The target was the OmpA/MotB domain protein from Candidatus Accumulibacter.

Target sequence: MLFPRLPPPLCLACVLVLSACATTDKAPPGDSGQAAAAREQPSRVPATPVRVGSAKAPTPFADDETRRVVYFAFGETMIDSESADILRQNAQKLKEDPQLVVTLVGHTDNLGSAAYNLAVADKRIEAVSDRLRSLGVPRSQIRRLPVGSEQSSKQACDSEACRRTMRRVELVYERR

Starting binder sequence: DDPITRILDIIFAIFLRTMRELKRLVRKIYPGASKKQKYYLREIKEIKRIFLKGMYEIFQGLHELRKAAQ

Predicted complex (target, then binder):
């Protein structure tokens, strides 16, 4: 019997933890889970025109990015029905080929602080990951990369139309 | 830079830490992916979702106020 689900303003205050300010704030927010830049080195696989040898390109939907991106409205982190269809198709590809690994790259618009935006990106990734796993994709085939607003803060995004394009999770494939 | 944003970030950091600790406690109290563990983890996830949405509304309002001040 938790809180009534709708007292969000009071819940903000009720989180009242005094200890928060003192001792452990130095701990970096471990929500990104890792030492920063540690993973930016590898995937330098240059754009390969190699898909010539197989029209069944080595990675799914290489020619159609719209089939491997899911968008989110207004600070939403829940999967809508269109995104569910996209994820169903991507889950099928992942289940058909155990060597495929997908990196879920989470983006936000530039409204909000960097810390908040990383958390939103992580939450969006979680929603996508949970959906793929519920569709039978093994955890070993899913990686997470919350980017937050890093890309959108480099781009002058001053309209809602532009911000909408930033609120997304990209499914980036590679083979092991 | 902006004092309001700094305060919001502090509140947000406290909230995220509290949610993490609640999840740890739920897993300690109800181990083994029990029905109660799943129930409480889902409730915590929903609280986080509601809070993030509320924070977005606040940031959006601040953005609109800054635009109006220009």
């Amino acid at each position: 019997m938790l809180f009534p689900r709708l007292p969000p303003p009071l819940c903000l205050a009720c989180v009242l933890v005094l200890s928060a300010c003192a001792t452990t704030d130095k701990a970096p927010p471990g929500d990104s889970g890792q030492a920063a830049a540690a993973r930016e080195q590898p995937s330098r696989v240059p754009a390969t025109p190699v898909r010539v040898g197989s029209a069944k390109a080595p990675t799914p939907f290489a020619d159609d990015e719209t089939r491997r991106v899911v968008y989110f409205a207004f600070g939403e982190t829940m999967i809508d029905s269109e995104s569910a269809d996209i994820l169903r198709q991507n889950a099928q590809k992942l289940k058909e080929d155990p060597q495929l690994v997908v990196t879920l790259v989470g983006h936000t618009d530039n409204l909000g602080s960097a810390a908040y935006n990383l958390a939103v990106a992580d939450k969006r990734i979680e929603a996508v990951s949970d959906r793929l796993r519920s569709l039978g994709v093994p955890r070993s085939q899913i990686r997470r990369l919350p980017v937050g607003s890093e890309q959108s803060s480099k781009q002058a995004c001053d309209s809602e139309a532009c911000r909408r394009t930033m609120r997304r999770v990209e499914l980036v494939y590679e083979r092991r | 830079d902006d004092p309001i944003t700094r305060i919001l970030d502090i509140i947000f950091a406290i909230f995220l830490r509290t949610m993490r600790e609640l999840k740890r406690l739920v897993r300690k109290i109800y181990p083994g992916a029990s029905k109660k563990q799943k129930y409480y983890l889902r409730e915590i996830k929903e609280i986080k979702r509601i809070f993030l949405k509320g924070m977005y509304e606040i940031f959006q309002g601040l953005h609109e106020l800054r635009k109006a001040a220009q």

All structures and outcomes came from computed predictions of the interface, and none was measured.

The first candidate combined two binder mutations, phenylalanine 12 to leucine in helix 1 and arginine 49 to glutamate in helix 2, and ranked better than the starting design. Leu12 lay against the target's Ala115, Tyr116 and Ala119, as the larger ring had. Glu49 kept the contact with target Met78 but brought a negative charge near target Glu76. The binder also shifted, and the contacts did not explain the gain. Both mutations were carried forward in the new incumbent, the best design so far.

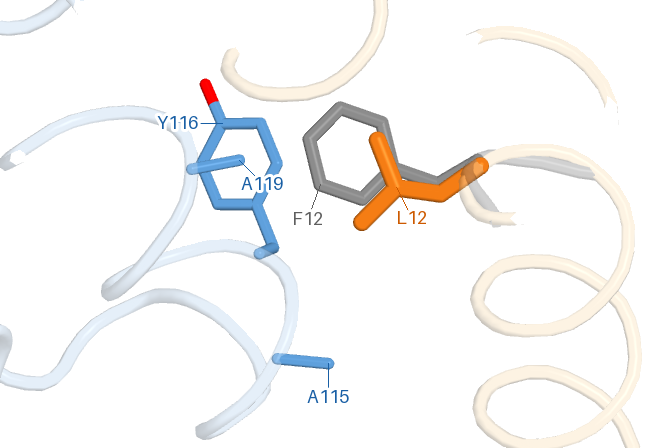
Phenylalanine 12 to leucine, with the old side chain in gray, the new one in orange, and target Ala115, Tyr116 and Ala119 in blue. Only one of the repeated predictions is pictured each time, with dashes for its possible hydrogen bonds; only those that persist from model to model count as bonds in the text.

Mutating lysine 48 to serine and leucine 52 to isoleucine, both in helix 2, had a strongly negative predicted effect. Lys48 had only grazed target Lys123, whereas Leu52 had nestled against target Tyr116, Ala119 and Lys123 and made a backbone hydrogen bond with Tyr116. The candidate could not be placed reliably. Isoleucine branches closer to the backbone and may have fitted poorly, although neither mutation was tested alone.

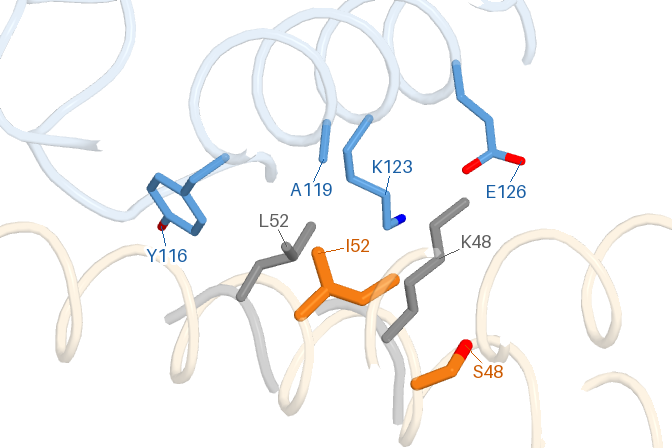
Leucine 52 to isoleucine and lysine 48 to serine, overlaid on the earlier pose near target Tyr116, Ala119 and Lys123.

Glutamate 43 to glutamine left the ranking essentially unchanged, and the incumbent stayed. Neither side chain at this helix 2 position made a lasting contact with the target, so removing the charge presumably mattered little.

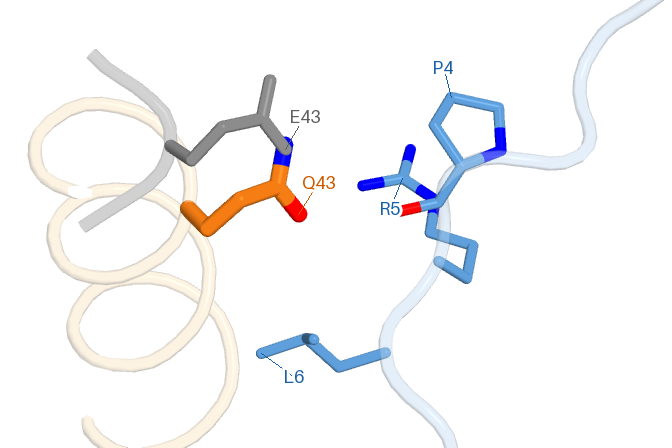
Glutamate 43 to glutamine, with target Pro4, Arg5 and Leu6.

The calculation heavily disfavored phenylalanine 59 to serine. This helix 2 ring had covered the target's Gly112, Ser113 and Tyr116, and without it no dependable binding arrangement emerged. A small polar side chain probably could not replace so broad a nonpolar face.

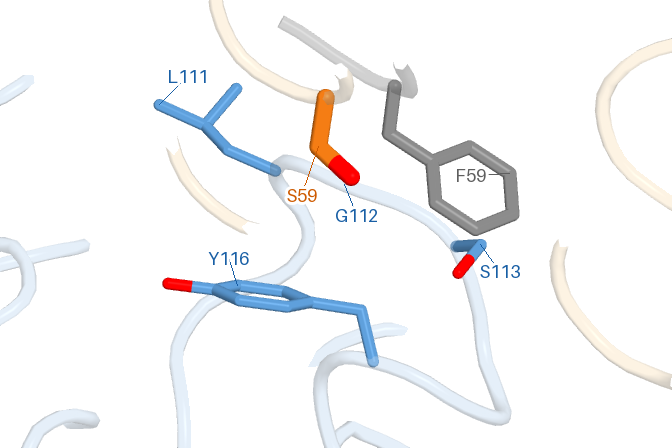
Phenylalanine 59 to serine, beside target Gly112, Ser113 and Tyr116.

Phenylalanine 59 to histidine also ranked far worse than the incumbent. Histidine reached the same target residues, Gly112, Ser113 and Tyr116. Elsewhere, binder Glu49 gained a hydrogen bond to the backbone of target Thr77 and a salt bridge with target Lys123, while binder Leu12 lost touch with target Ala115. These contacts did not readily account for the large drop, but the smaller, more polar ring may have suited the patch less well.

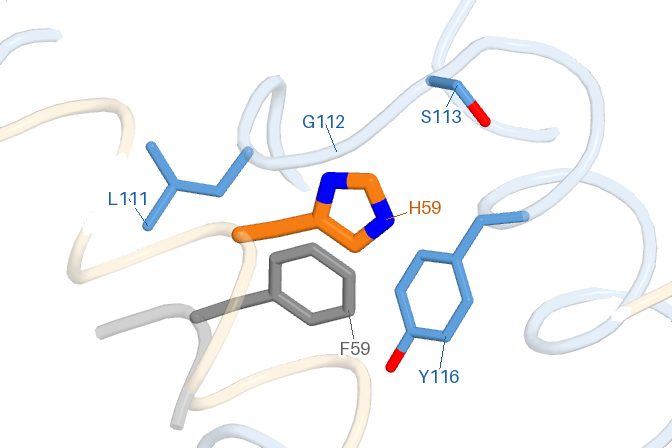
Phenylalanine 59 to histidine, beside target Gly112, Ser113 and Tyr116.

The next candidate, glutamate 49 to isoleucine with leucine 52 to histidine, was expected to reduce affinity sharply. Glu49 had rested on target Met78 near the like charge of Glu76, and Leu52 on the surface around target Tyr116. Although the candidate removed that charge pairing, it yielded no trustworthy complex. A rigid polar ring at position 52 was a plausible cause, but its effect could not be separated from that of Ile49.

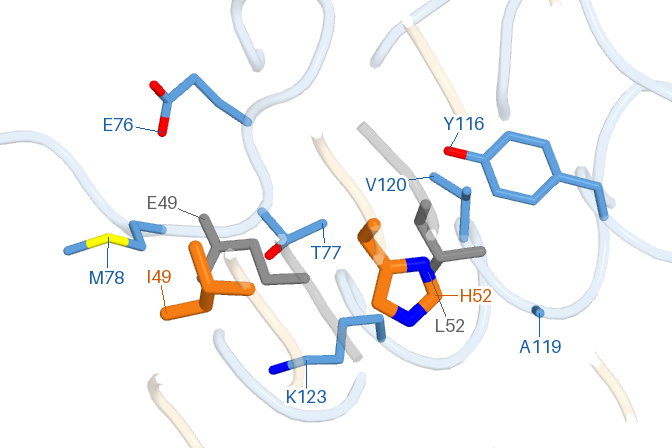
Leucine 52 to histidine and glutamate 49 to isoleucine, with target Glu76, Met78, Tyr116 and Lys123.

For aspartate 9 to isoleucine, in helix 1, the predicted effect was large and negative. Asp9 had formed a hydrogen bond with target Ser113, which a hydrocarbon side chain cannot do. The binder's placement became uncertain, suggesting that this polar contact helped to anchor the helix.

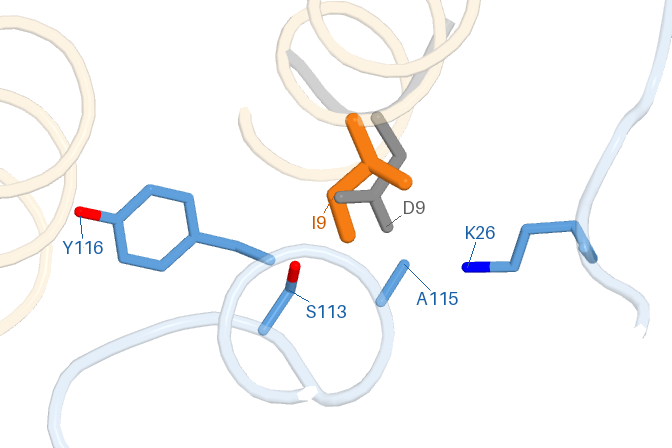
Aspartate 9 to isoleucine, overlaid on the earlier pose near target Ser113, Ala115 and Tyr116.

A candidate carrying tyrosine 39 to histidine and methionine 55 to glycine, both in helix 2, ranked worse. Position 39 had no stable target contact before or after. Met55 had leaned on target Tyr116, which Gly55 scarcely reached, and the binder moved. Lost packing and glycine's tendency to loosen helices were likely contributors, though the paired design left the cause open.

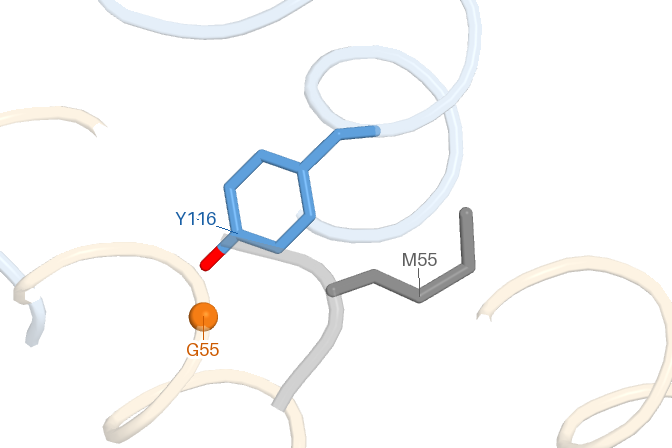
Methionine 55 to glycine, beside target Tyr116.

Tyrosine 56 to arginine together with phenylalanine 59 to leucine was strongly disfavored by the calculation. From helix 2, Tyr56 had fitted among the target's Phe74, Gly75, Leu111 and Tyr116, with a hydrogen bond to Asp109 and a backbone hydrogen bond with Tyr116. Phe59 had covered the adjoining patch. No reliable pose was found, perhaps because a flexible charged chain and a smaller aliphatic one could not stand in for two flat rings.

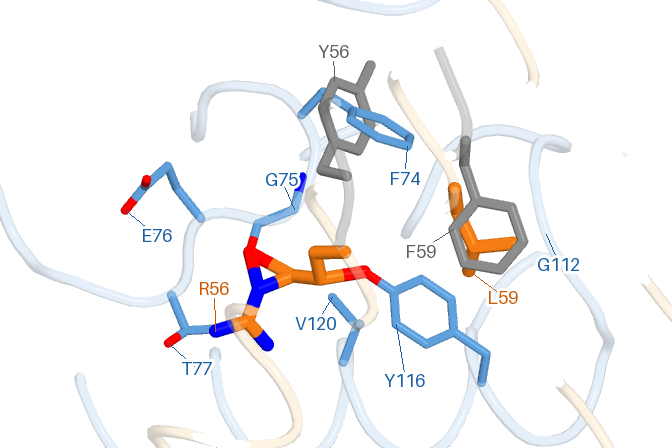
Tyrosine 56 to arginine and phenylalanine 59 to leucine, with target Phe74, Gly75, Gly112 and Tyr116.

With leucine 16 to glutamate and leucine 52 to glutamine, the design ranked far worse. Leu16, in helix 1, had merely brushed target Ala119, while Leu52 had been closely engaged with the same target helix. Both mutations made nonpolar positions polar, and the prediction settled on no convincing complex. The result was consistent with a need for leucine at position 52, but the new charge at position 16 could also have contributed.

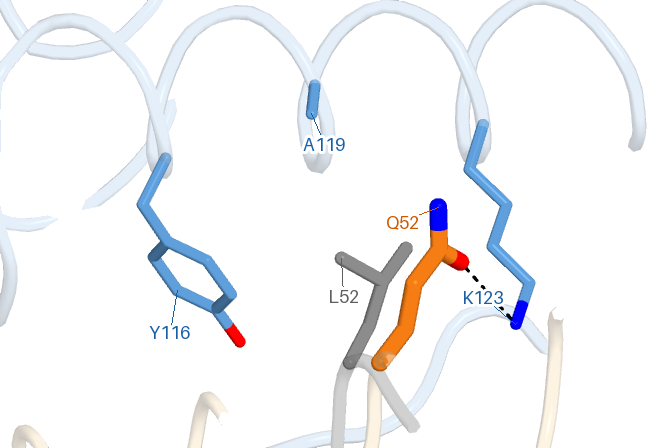
Leucine 52 to glutamine, with target Tyr116, Ala119 and Lys123.

Lysine 48 to glutamate was expected to enhance affinity. Where the lysine had hardly met target Lys123, the glutamate lay against it and formed a salt bridge, which probably explained the gain. The binder also shifted: its Glu49 gained contact with target Glu76 and a hydrogen bond to the backbone of target Thr77, its Lys23 approached the like charge of target Lys123, and its Leu12 left target Ala115. This candidate became the incumbent.

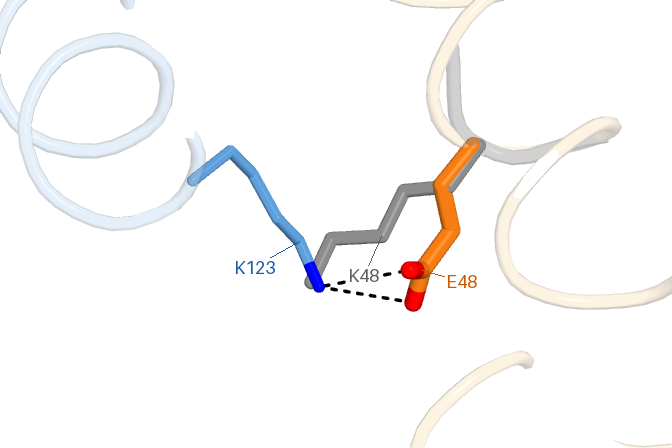
Lysine 48 to glutamate beside target Lys123, with the old binder overlaid on the new pose.

Aspartate 1 to glutamine and glutamate 49 to arginine together had a positive predicted effect. Restoring the starting arginine gave up hydrogen bonds to target Thr77, but kept the packing against target Met78 and made a salt bridge with target Glu76. Gln1, in the binder's terminal loop, lightly touched target Ser113, whereas Asp1 had had no regular partner. The charge pairing seemed the likelier cause, although the pose moved and neither mutation was isolated. Both passed into the new incumbent.

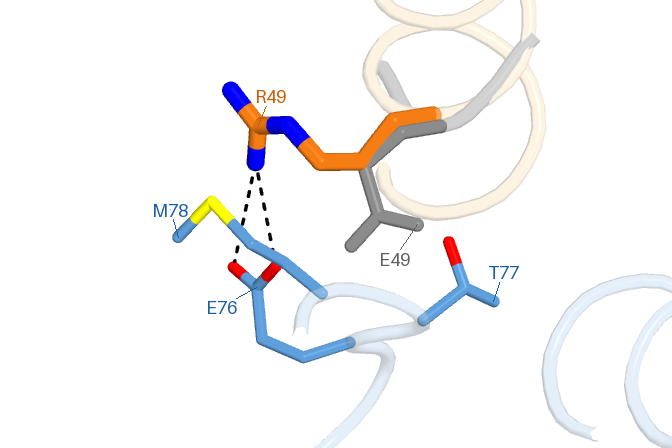
Glutamate 49 to arginine near target Glu76, Thr77 and Met78, with the old binder overlaid on the new pose.

Leucine 12 to glutamate ranked far worse than this incumbent. The leucine had lain against the ring of target Tyr116, and with glutamate the binder had no well-defined position. Pressing a carboxylate onto an aromatic surface strips it of water without supplying a countercharge, which may have been the penalty.

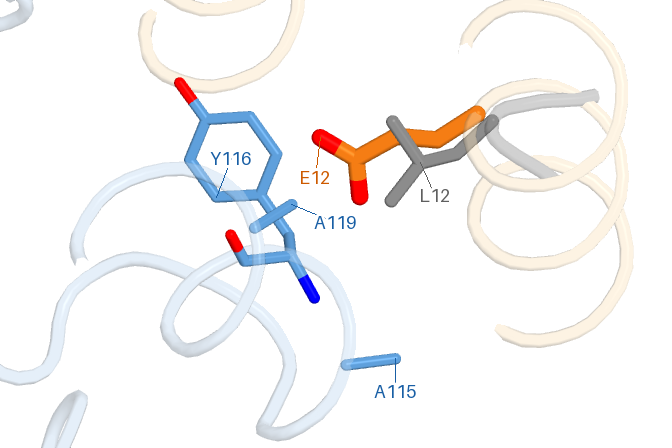
Leucine 12 to glutamate, overlaid on the earlier pose near target Ala115, Tyr116 and Ala119.

The calculation was indifferent to leucine 22 to valine, in helix 1. Neither residue engaged the target consistently. The pose shifted and binder Glu48 gained packing against target Lys123, but with no evident benefit, and the mutation was not kept.

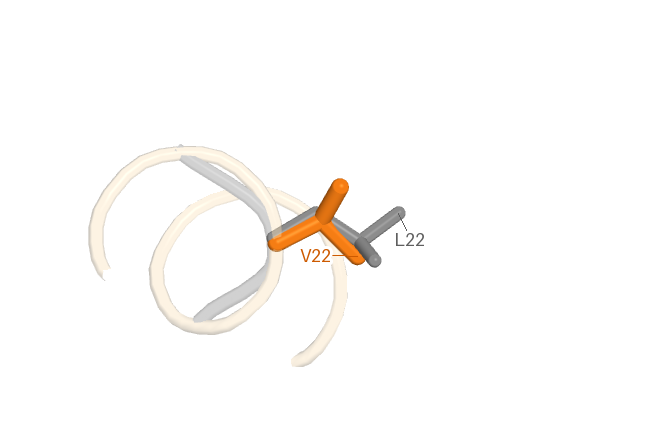
Leucine 22 to valine, with the old binder overlaid on the new pose and no target residue near enough to draw.

Methionine 55 to valine with phenylalanine 59 to tyrosine ranked about level with the incumbent, which was retained. Valine preserved the contact with target Tyr116. Tyr59 still covered target Gly112 and Tyr116, exchanging Ser113 for Leu111 as the binder moved. The pair was apparently tolerated because it kept a nonpolar side chain at position 55 and a six-membered aromatic ring at position 59.

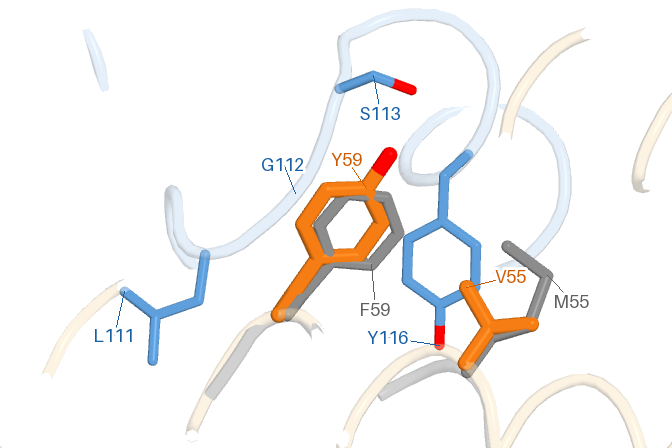
Phenylalanine 59 to tyrosine and methionine 55 to valine near target Leu111, Gly112, Ser113 and Tyr116, with the old binder overlaid on the new pose.

The predicted effect of tyrosine 39 to aspartate with glutamate 48 to arginine was roughly neutral, and neither was adopted. Position 39 still lacked a steady partner. Arg48 lay against target Lys123 despite their like charges and formed a salt bridge with target Glu126 instead. In the shifted pose, binder Lys23 was no longer close to target Lys123. One salt bridge may therefore have substituted for the other.

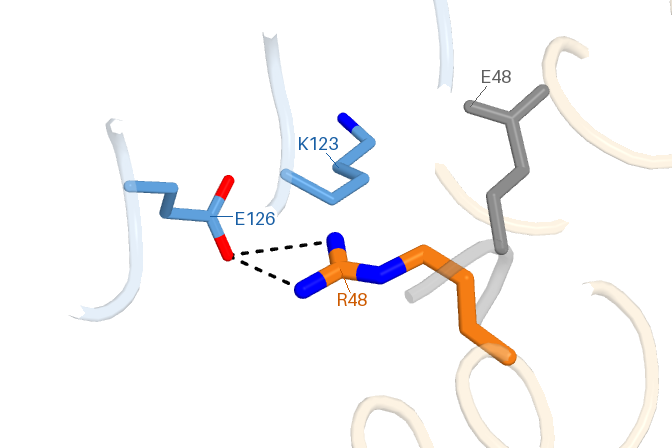
Glutamate 48 to arginine, with target Lys123 and Glu126.

Aspartate 9 to serine combined with leucine 12 to tyrosine was expected to reduce affinity greatly. The original residues had supplied helix 1's hydrogen bond to target Ser113 and its packing against target Tyr116, and the candidate gave no credible pose. Serine may have been too short to hold the bond, or tyrosine's hydroxyl poorly accommodated, but the two effects could not be distinguished.

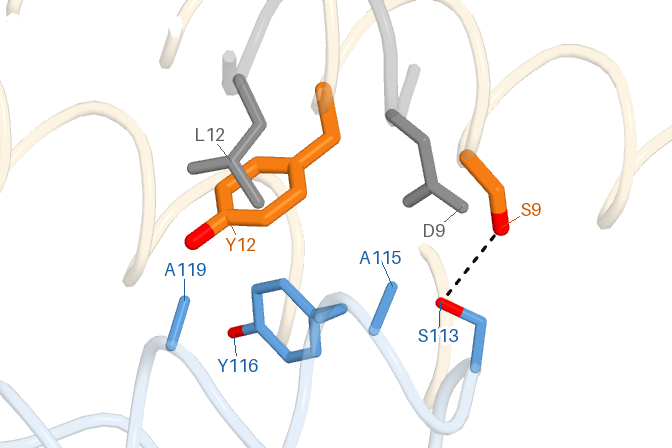
Leucine 12 to tyrosine and aspartate 9 to serine, with target Ser113, Ala115, Tyr116 and Ala119.

The best design overall was the incumbent established by aspartate 1 to glutamine and glutamate 49 to arginine. It ranked far better than the starting design, and its interface was predicted with confidence. Because position 49 had returned to arginine, its net mutations were aspartate 1 to glutamine, phenylalanine 12 to leucine and lysine 48 to glutamate.

Final binder sequence: QDPITRILDIILAIFLRTMRELKRLVRKIYPGASKKQKYYLREIKEIERIFLKGMYEIFQGLHELRKAAQ

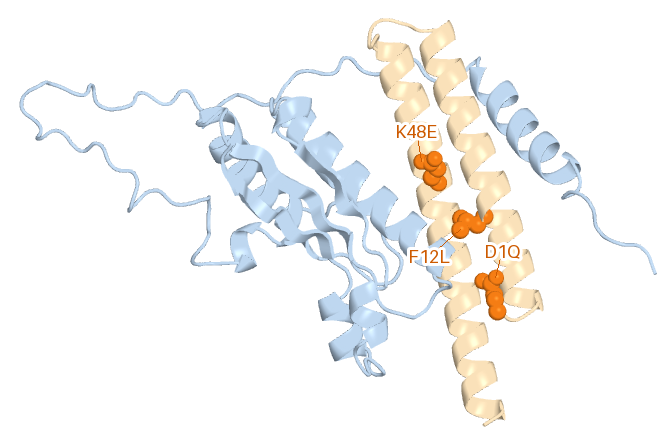
The final complex, with the target in pale blue, the binder in pale orange, and side chains that differ from the start as orange spheres.

Taken together, the predictions favored a binder that surrounded target Tyr116 with nonpolar and aromatic side chains, supplied here by Leu12, Leu52, Met55, Tyr56 and Phe59. Binder Tyr56 also reached target Phe74 and hydrogen-bonded to target Asp109. Single mutations supported an aspartate at position 9 for target Ser113, a nonpolar residue at position 12, and a large aromatic ring at position 59, where tyrosine was tolerated alongside valine at position 55. The case for keeping Leu52 and Tyr56 rested on paired mutations, all of which ranked far worse.

Around this core, the calculation favored salt bridges: binder Glu48 with target Lys123, and probably binder Arg49 with target Glu76. Arginine at position 48, paired with target Glu126, appeared to be a comparable alternative. Binder Lys45 and Lys53 bridged to target Asp130 and Glu76, respectively, but were never varied, while mutations at binder positions 22 and 43 made little difference. The predictions argued against isoleucine at position 9, glutamate at position 12, and serine or histidine at position 59, and, less directly, against glycine at position 55 and the replacement of Leu52 or Tyr56.